# Substitutions in a minibinder against a putative restriction endonuclease domain

The target is a putative restriction endonuclease domain-containing protein from Cyanophyceae.

Target sequence: MIANPETLYLTPDEYLSCEEKSDIKHEYRQGEVYAVAGASNNHVLIAVNVITLLRNHLRGKGCRVYASDTKVKIESVNTYYYPDIAISCDERDRNLTQYICHPCLIIEVLSDSTEAFDRGDKFADYRRLESLKEYVLISQNTKRVDTFSKNEQEQWLLQSYQESEQLTLNTLEFSCLVSDIYEDITEPNE

Starting binder: MSFLEFIYEALEYAEDVFGDDGKFQIVIEFDDDDDGDGFYVYVYDEDGDEIRVFYYRDDRDDR

This is the structural model for those sequences.
Amino acid sequence: MIANPETLYLTPDEYLSCEEKSDIKHEYRQGEVYAVAGASNNHVLIAVNVITLLRNHLRGKGCRVYASDTKVKIESVNTYYYPDIAISCDERDRNLTQYICHPCLIIEVLSDSTEAFDRGDKFADYRRLESLKEYVLISQNTKRVDTFSKNEQEQWLLQSYQESEQLTLNTLEFSCLVSDIYEDITEPNE
Amino acid sequence: MSFLEFIYEALEYAEDVFGDDGKFQIVIEFDDDDDGDGFYVYVYDEDGDEIRVFYYRDDRDDR
Repeated sequence: MIANPETLYLTPDEYLSCEEKSDIKHEYRQGEVYAVAGASNNHVLIAVNVITLLRNHLRGKGCRVYASDTKVKIESVNTYYYPDIAISCDERDRNLTQYICHPCLIIEVLSDSTEAFDRGDKFADYRRLESLKEYVLISQNTKRVDTFSKNEQEQWLLQSYQESEQLTLNTLEFSCLVSDIYEDITEPNE
Repeated sequence: MSFLEFIYEALEYAEDVFGDDGKFQIVIEFDDDDDGDGFYVYVYDEDGDEIRVFYYRDDRDDR
């Protein structure tokens, strides 16, 4: 069941109940739901590369890698999003079944549409999570990674990485070649 | 204008000022006063000197 466009407010419990039965994913913000567009094959392949690299690195370290079907709840703004990848090392998330609340790192793969910029605006909501230390945007088309890393002054440092460079995610003590993120993807028509 | 659009405008500014080989740092600080959805974008040179500050206020939470 999806709220009608004329519905003024859907409660979180109503959203979670409807979402469990829905054939497509919806994100939720302050009573309203928004359908999530399907991902391209390259989007999925990039996410698989990143998940594989992170899962291998984090094995045995008490952190979980969550893929795109896991919701992140941002209670302070009454919001549920589906990031492409979320990492949580917090024990409070381990027993939750429908969402997590304390990711330390979130990764989004930016699509080819203008909706990619709209999804990037979710950082303004995600940064409200006290647990979040890094927010990562991966561009499909330019083979570029942008990271926003929280410092001790509650400021966010932007760092950009090109294909030839080494990506570092300090929160996880992780590094990889940016080119590994784009392994085996299909290049756009050339 | 979205958050990312504003951030990338600040990046374009820094790239114009410092050139292709120039080094700079972009730092974002959220302004959370009351219903604050505003944020500052600081542009620093490689010596840590503040070259420019941008401010954006998101009116969607003007309630």

All structures here are computed, and every binding outcome is inferred from them rather than measured.

## S2→K and F3→W

What do S2→K and F3→W do to the starting binder, the first template?

They are predicted to be tolerated, with no gain, so the template stays. Position 2 only grazes the target either way. In the first helix, W3 packs against target D121 instead of F123 but keeps the hydrogen bond to D121, which comes from the binder's backbone.

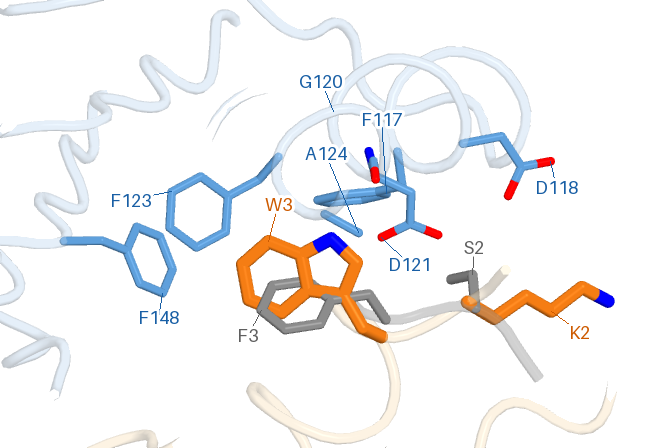
F3→W and S2→K near target F117, D121 and F123, with old side chains gray, new ones orange and target residues blue. Here and below, any dashes link polar atoms that lie close in one sampled model; the text goes by what most predictions agree on, which may be fewer bonds.

## L4→Y and Q25→N

How does a mutant with L4→Y and Q25→N fare?

It is predicted to bind more weakly. Y4 gains a hydrogen bond to target D146 but no longer packs against G120, and the shorter N25 scarcely reaches target L157. The salt bridge from binder D32 to target R127 also disappears. The new bond apparently cannot repay these losses.

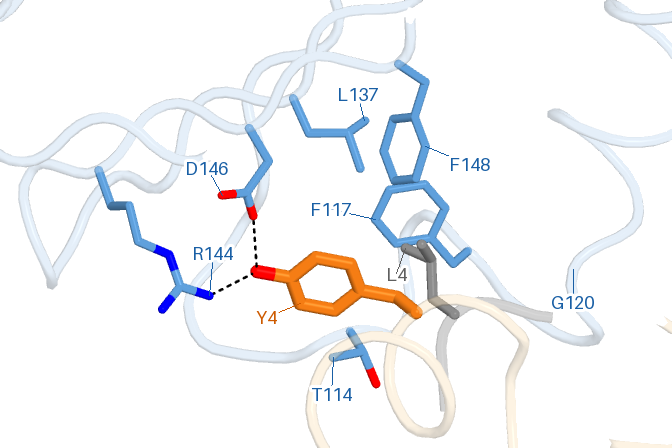
L4→Y among target F117, G120, L137 and D146.

## I26→V and D37→N

Do I26→V and D37→N make a difference?

Predicted affinity is about the same, and neither is kept. V26, β-branched like isoleucine, preserves the packing and backbone pairing with target L158. Neutral N37 gives up the salt bridge to target R128, suggesting that this bridge is dispensable.

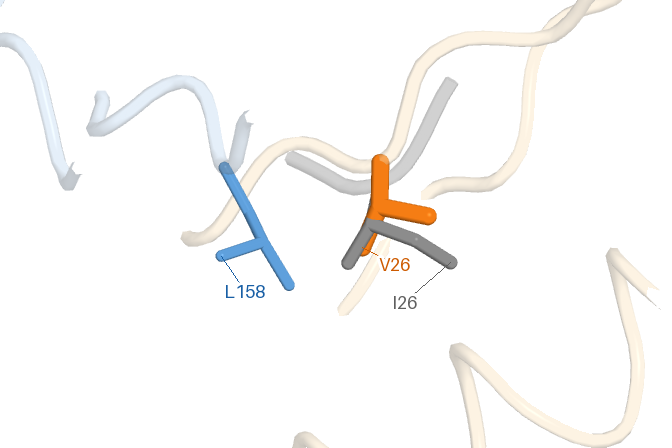
I26→V beside target L158.

## D37→I and R60→Y

What happens with D37→I and R60→Y?

This mutant is predicted to bind more tightly and becomes the template. I37 trades the salt bridge to target R128 for light contact with A124, R127 and R128. Y60 brushes R128, where R60 had no stable contact, and binder D32 now forms a salt bridge with it. Removing a positive charge near the target's arginines may help, though neither substitution is tested alone.

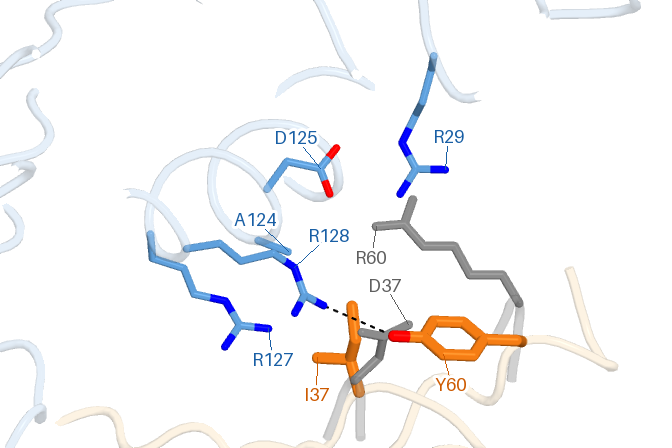
D37→I and R60→Y near target A124, R127 and R128.

## D21→K and V27→I

How does the template respond to D21→K and V27→I?

The calculation shows no real preference, so the template stands. Loop position 21 makes no lasting contact with either charge, and I27 rests against target Q155 just as valine does.

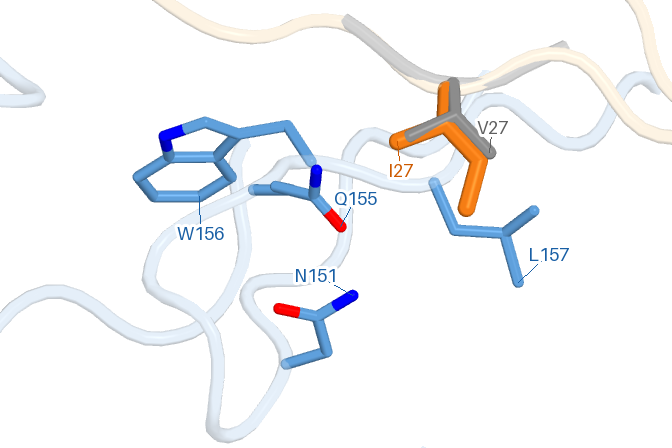
V27→I beside target Q155, W156 and L157.

## F3→M, L4→Q and E15→W

What follows from F3→M, L4→Q and E15→W, all in the first helix?

Together they are expected to reduce affinity sharply. M3 still packs against target F123, but polar Q4 leaves the hydrophobic target L137 and only skims E115. W15 forfeits a salt bridge to target R144. Binder D32 also loses target R128, although binder R63 gains a bridge to target D121. The losses at positions 4 and 15 are plausible causes.

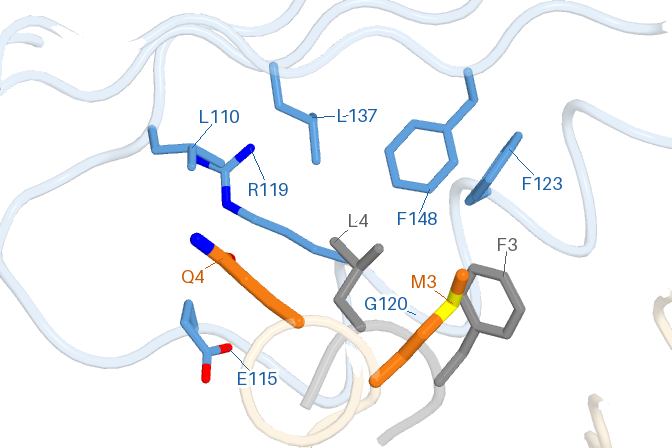
L4→Q and F3→M near target E115, F123 and L137.

## D32→F and I37→T

What is the effect of D32→F with I37→T?

The pair is disfavored by the calculation. F32 lies against target A124, R127 and R128 but cannot make aspartate's salt bridges to those arginines, and T37 loses isoleucine's light contact. This positive patch seems to prefer an opposite charge to an aromatic ring.

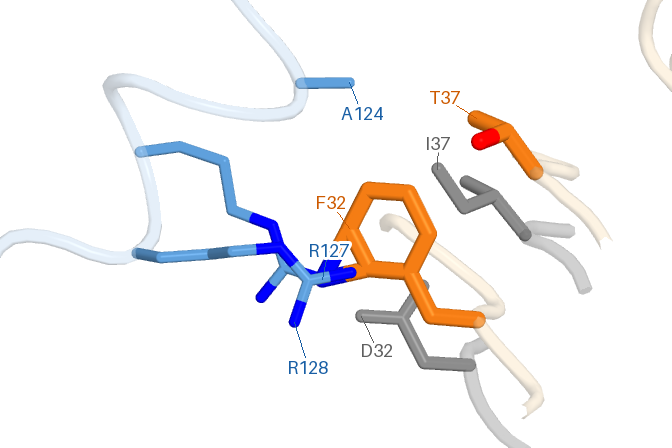
D32→F and I37→T with target A124, R127 and R128.

## I26→L and I28→E

How do I26→L and I28→E, in the first strand, turn out?

They are predicted to be severely damaging, and the mutant cannot be placed reliably on the target. In the template, I26 and I28 pair through the backbone with target L158 and W156, respectively, and I28 packs against target F148. Burying a charge beside that ring is probably costly, but leucine's share is unknown.

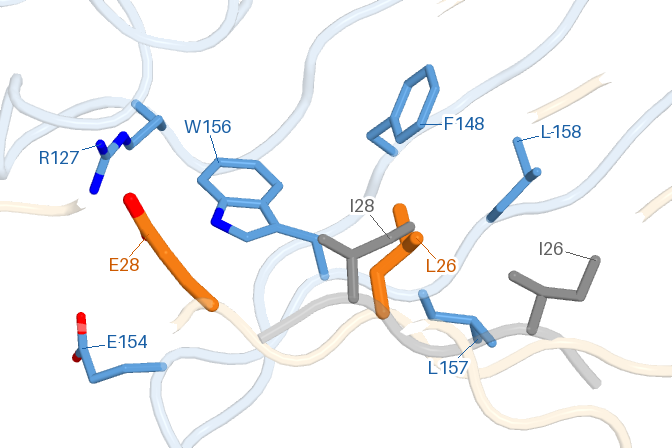
I28→E and I26→L laid onto the template's pose, near target F148, W156 and L158.

## I7→M, Y8→Q and F30→P

What comes of combining I7→M, Y8→Q and F30→P?

The mutant is predicted to bind far more weakly, with no trustworthy arrangement to inspect. In the template, I7 touches target F148, Y8 hydrogen-bonds to target D146, and F30 sits against target F123, R127 and W156. Proline removes that aromatic ring and tends to disrupt strands, though any of the substitutions could contribute.

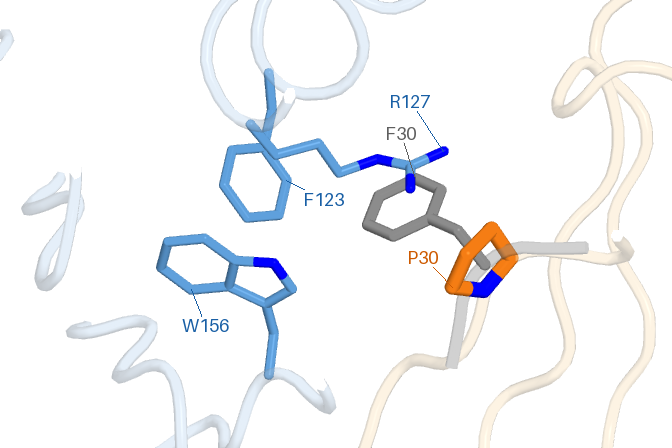
F30→P with target F123, R127 and W156.

## Q25→N, V27→R and I37→T

Where do Q25→N, V27→R and I37→T lead?

This combination is strongly disfavored by the calculation. N25 loses target L157, and R27 only grazes target Q155, W156 and L157, where valine packs against Q155. T37 gains a hydrogen bond to target R127, but binder D32 loses its bridge to R128. Looser packing along the paired strands may explain the drop.

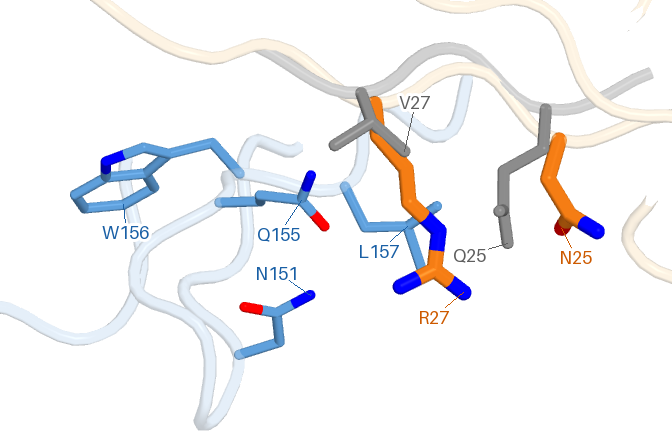
V27→R and Q25→N beside target Q155, W156 and L157.

## F3→M, L11→Y and E29→D

What do F3→M, L11→Y and E29→D bring?

They are expected to enhance affinity, and this mutant becomes the template. M3 keeps target F123, adds packing against D121 and A124, and makes a backbone hydrogen bond to D121. Y11 extends leucine's contact with target L158 to S160, while the shorter D29 adds a hydrogen bond to target Q155. Binder E5 also meets target F117.

The gain may come from adding contacts while keeping old ones. No single substitution can claim it, and F3→M also appears in the much poorer mutant with L4→Q and E15→W.

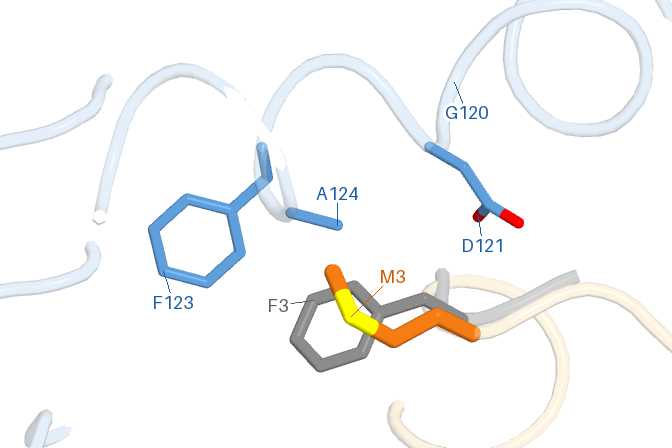
F3→M among target G120, D121, F123 and A124.

## V27→F and D29→K

How does this template take V27→F and D29→K?

Binding is predicted to weaken. Bulky F27 packs against target L157 instead of Q155, and K29 loses the hydrogen bond to Q155. Binder Q25 lets go of L157, perhaps displaced by the ring, and binder M3 loses its hydrogen bond to target D121 and its packing against F123.

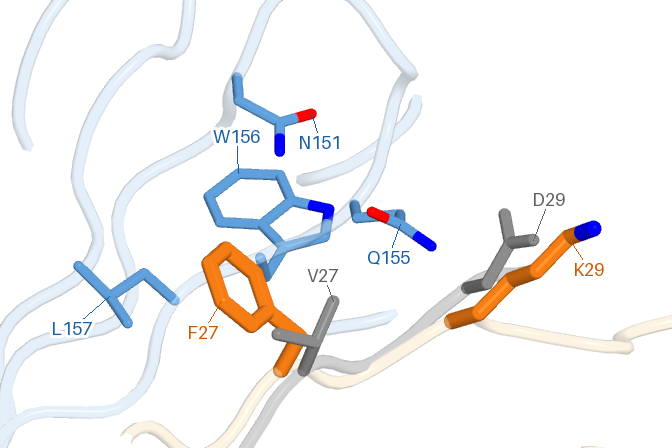
V27→F and D29→K near target Q155 and L157.

## Y8→H and D32→E

What about Y8→H together with D32→E?

The pair is predicted to be highly damaging. E32 keeps the salt bridges to target R127 and R128, so suspicion falls on H8. The smaller ring loses tyrosine's hydrogen bond and packing with target D146 and merely brushes R144. Binder L4 also loses a backbone hydrogen bond to target D121.

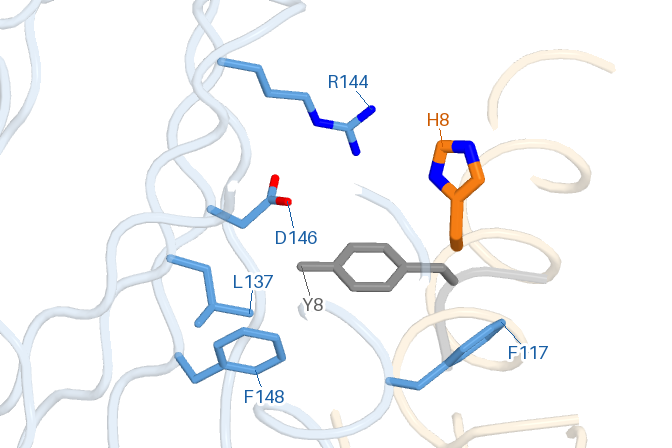
Y8→H near target R144, D146 and F148.

## D21→K, I26→V and V27→I

Do D21→K, I26→V and V27→I matter when combined?

They are predicted to be tolerated without benefit and are not carried forward. V26 holds target L158, and I27 touches L157 as well as Q155. K21 now bonds to the backbone of target S160 and forms a salt bridge with E165. Binder M3 loses its hydrogen bond to target D121, which may offset these gains.

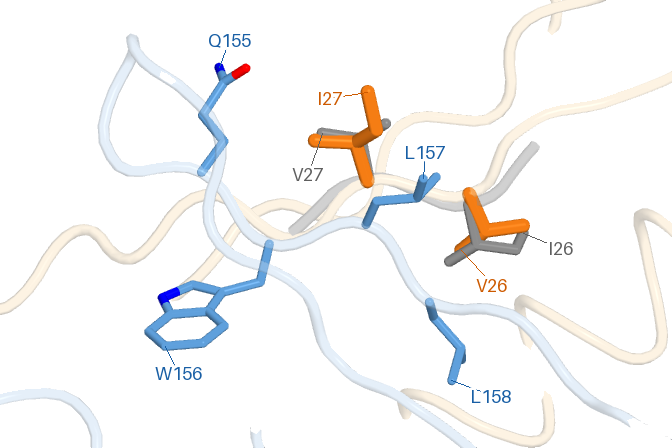
I26→V and V27→I along target Q155, L157 and L158.

## L4→E, I7→L and Y8→N

What results from L4→E, I7→L and Y8→N?

They are expected to reduce affinity, and the binder shifts on the target. E4 leaves target F117, G120 and F148 for a salt bridge with R119, close to the like-charged E115. L7 hardly reaches target F148, and N8 loses target D146. The helix appears to lose its seat when this packing goes.

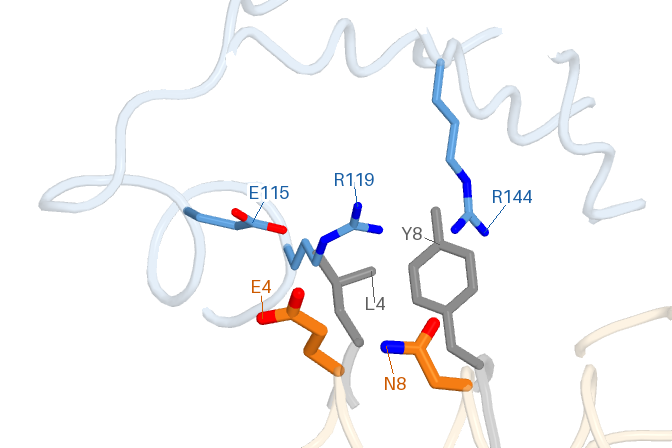
L4→E and Y8→N near target E115, R119 and R144, with the template laid onto the new pose.

## The design with F3→M, L11→Y, E29→D, D37→I and R60→Y

The best design overall carries these five substitutions. It is predicted to bind more tightly than the starting binder, and its interface is modelled with confidence.

Final sequence: MSMLEFIYEAYEYAEDVFGDDGKFQIVIDFDDDDDGIGFYVYVYDEDGDEIRVFYYRDDYDDR

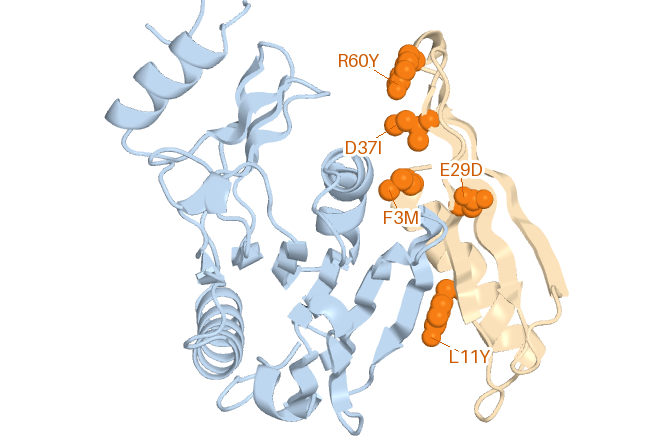
The final complex, with the target pale blue, the binder pale orange and side chains that differ from the start as orange spheres.

So what does this target want from a binder?

The predictions favor a strand that pairs with target W156 and L158, with β-branched hydrophobic residues at binder positions 26 to 28. Isoleucine or valine serves at 26 and 27. Alongside, binder Q25 reaches target L157, D29 hydrogen-bonds to target Q155, and aromatic F30 meets target F123 and W156.

On the binder's helix, they favor hydrophobic M3, L4 and I7 against target F117, F123 and F148, with Y8 reaching target D146 and Y11 against target L158. Target R127 and R128 suit an acidic residue at binder position 32, with uncharged I37 and Y60 nearby.

The calculation disfavors mutants with polar or charged residues at binder position 4, smaller residues at 8, asparagine at 25, bulky residues at 27, a charge at 28, lysine at 29, proline at 30 or an aromatic ring at 32. Each appears only alongside other substitutions, so its individual cost remains an inference.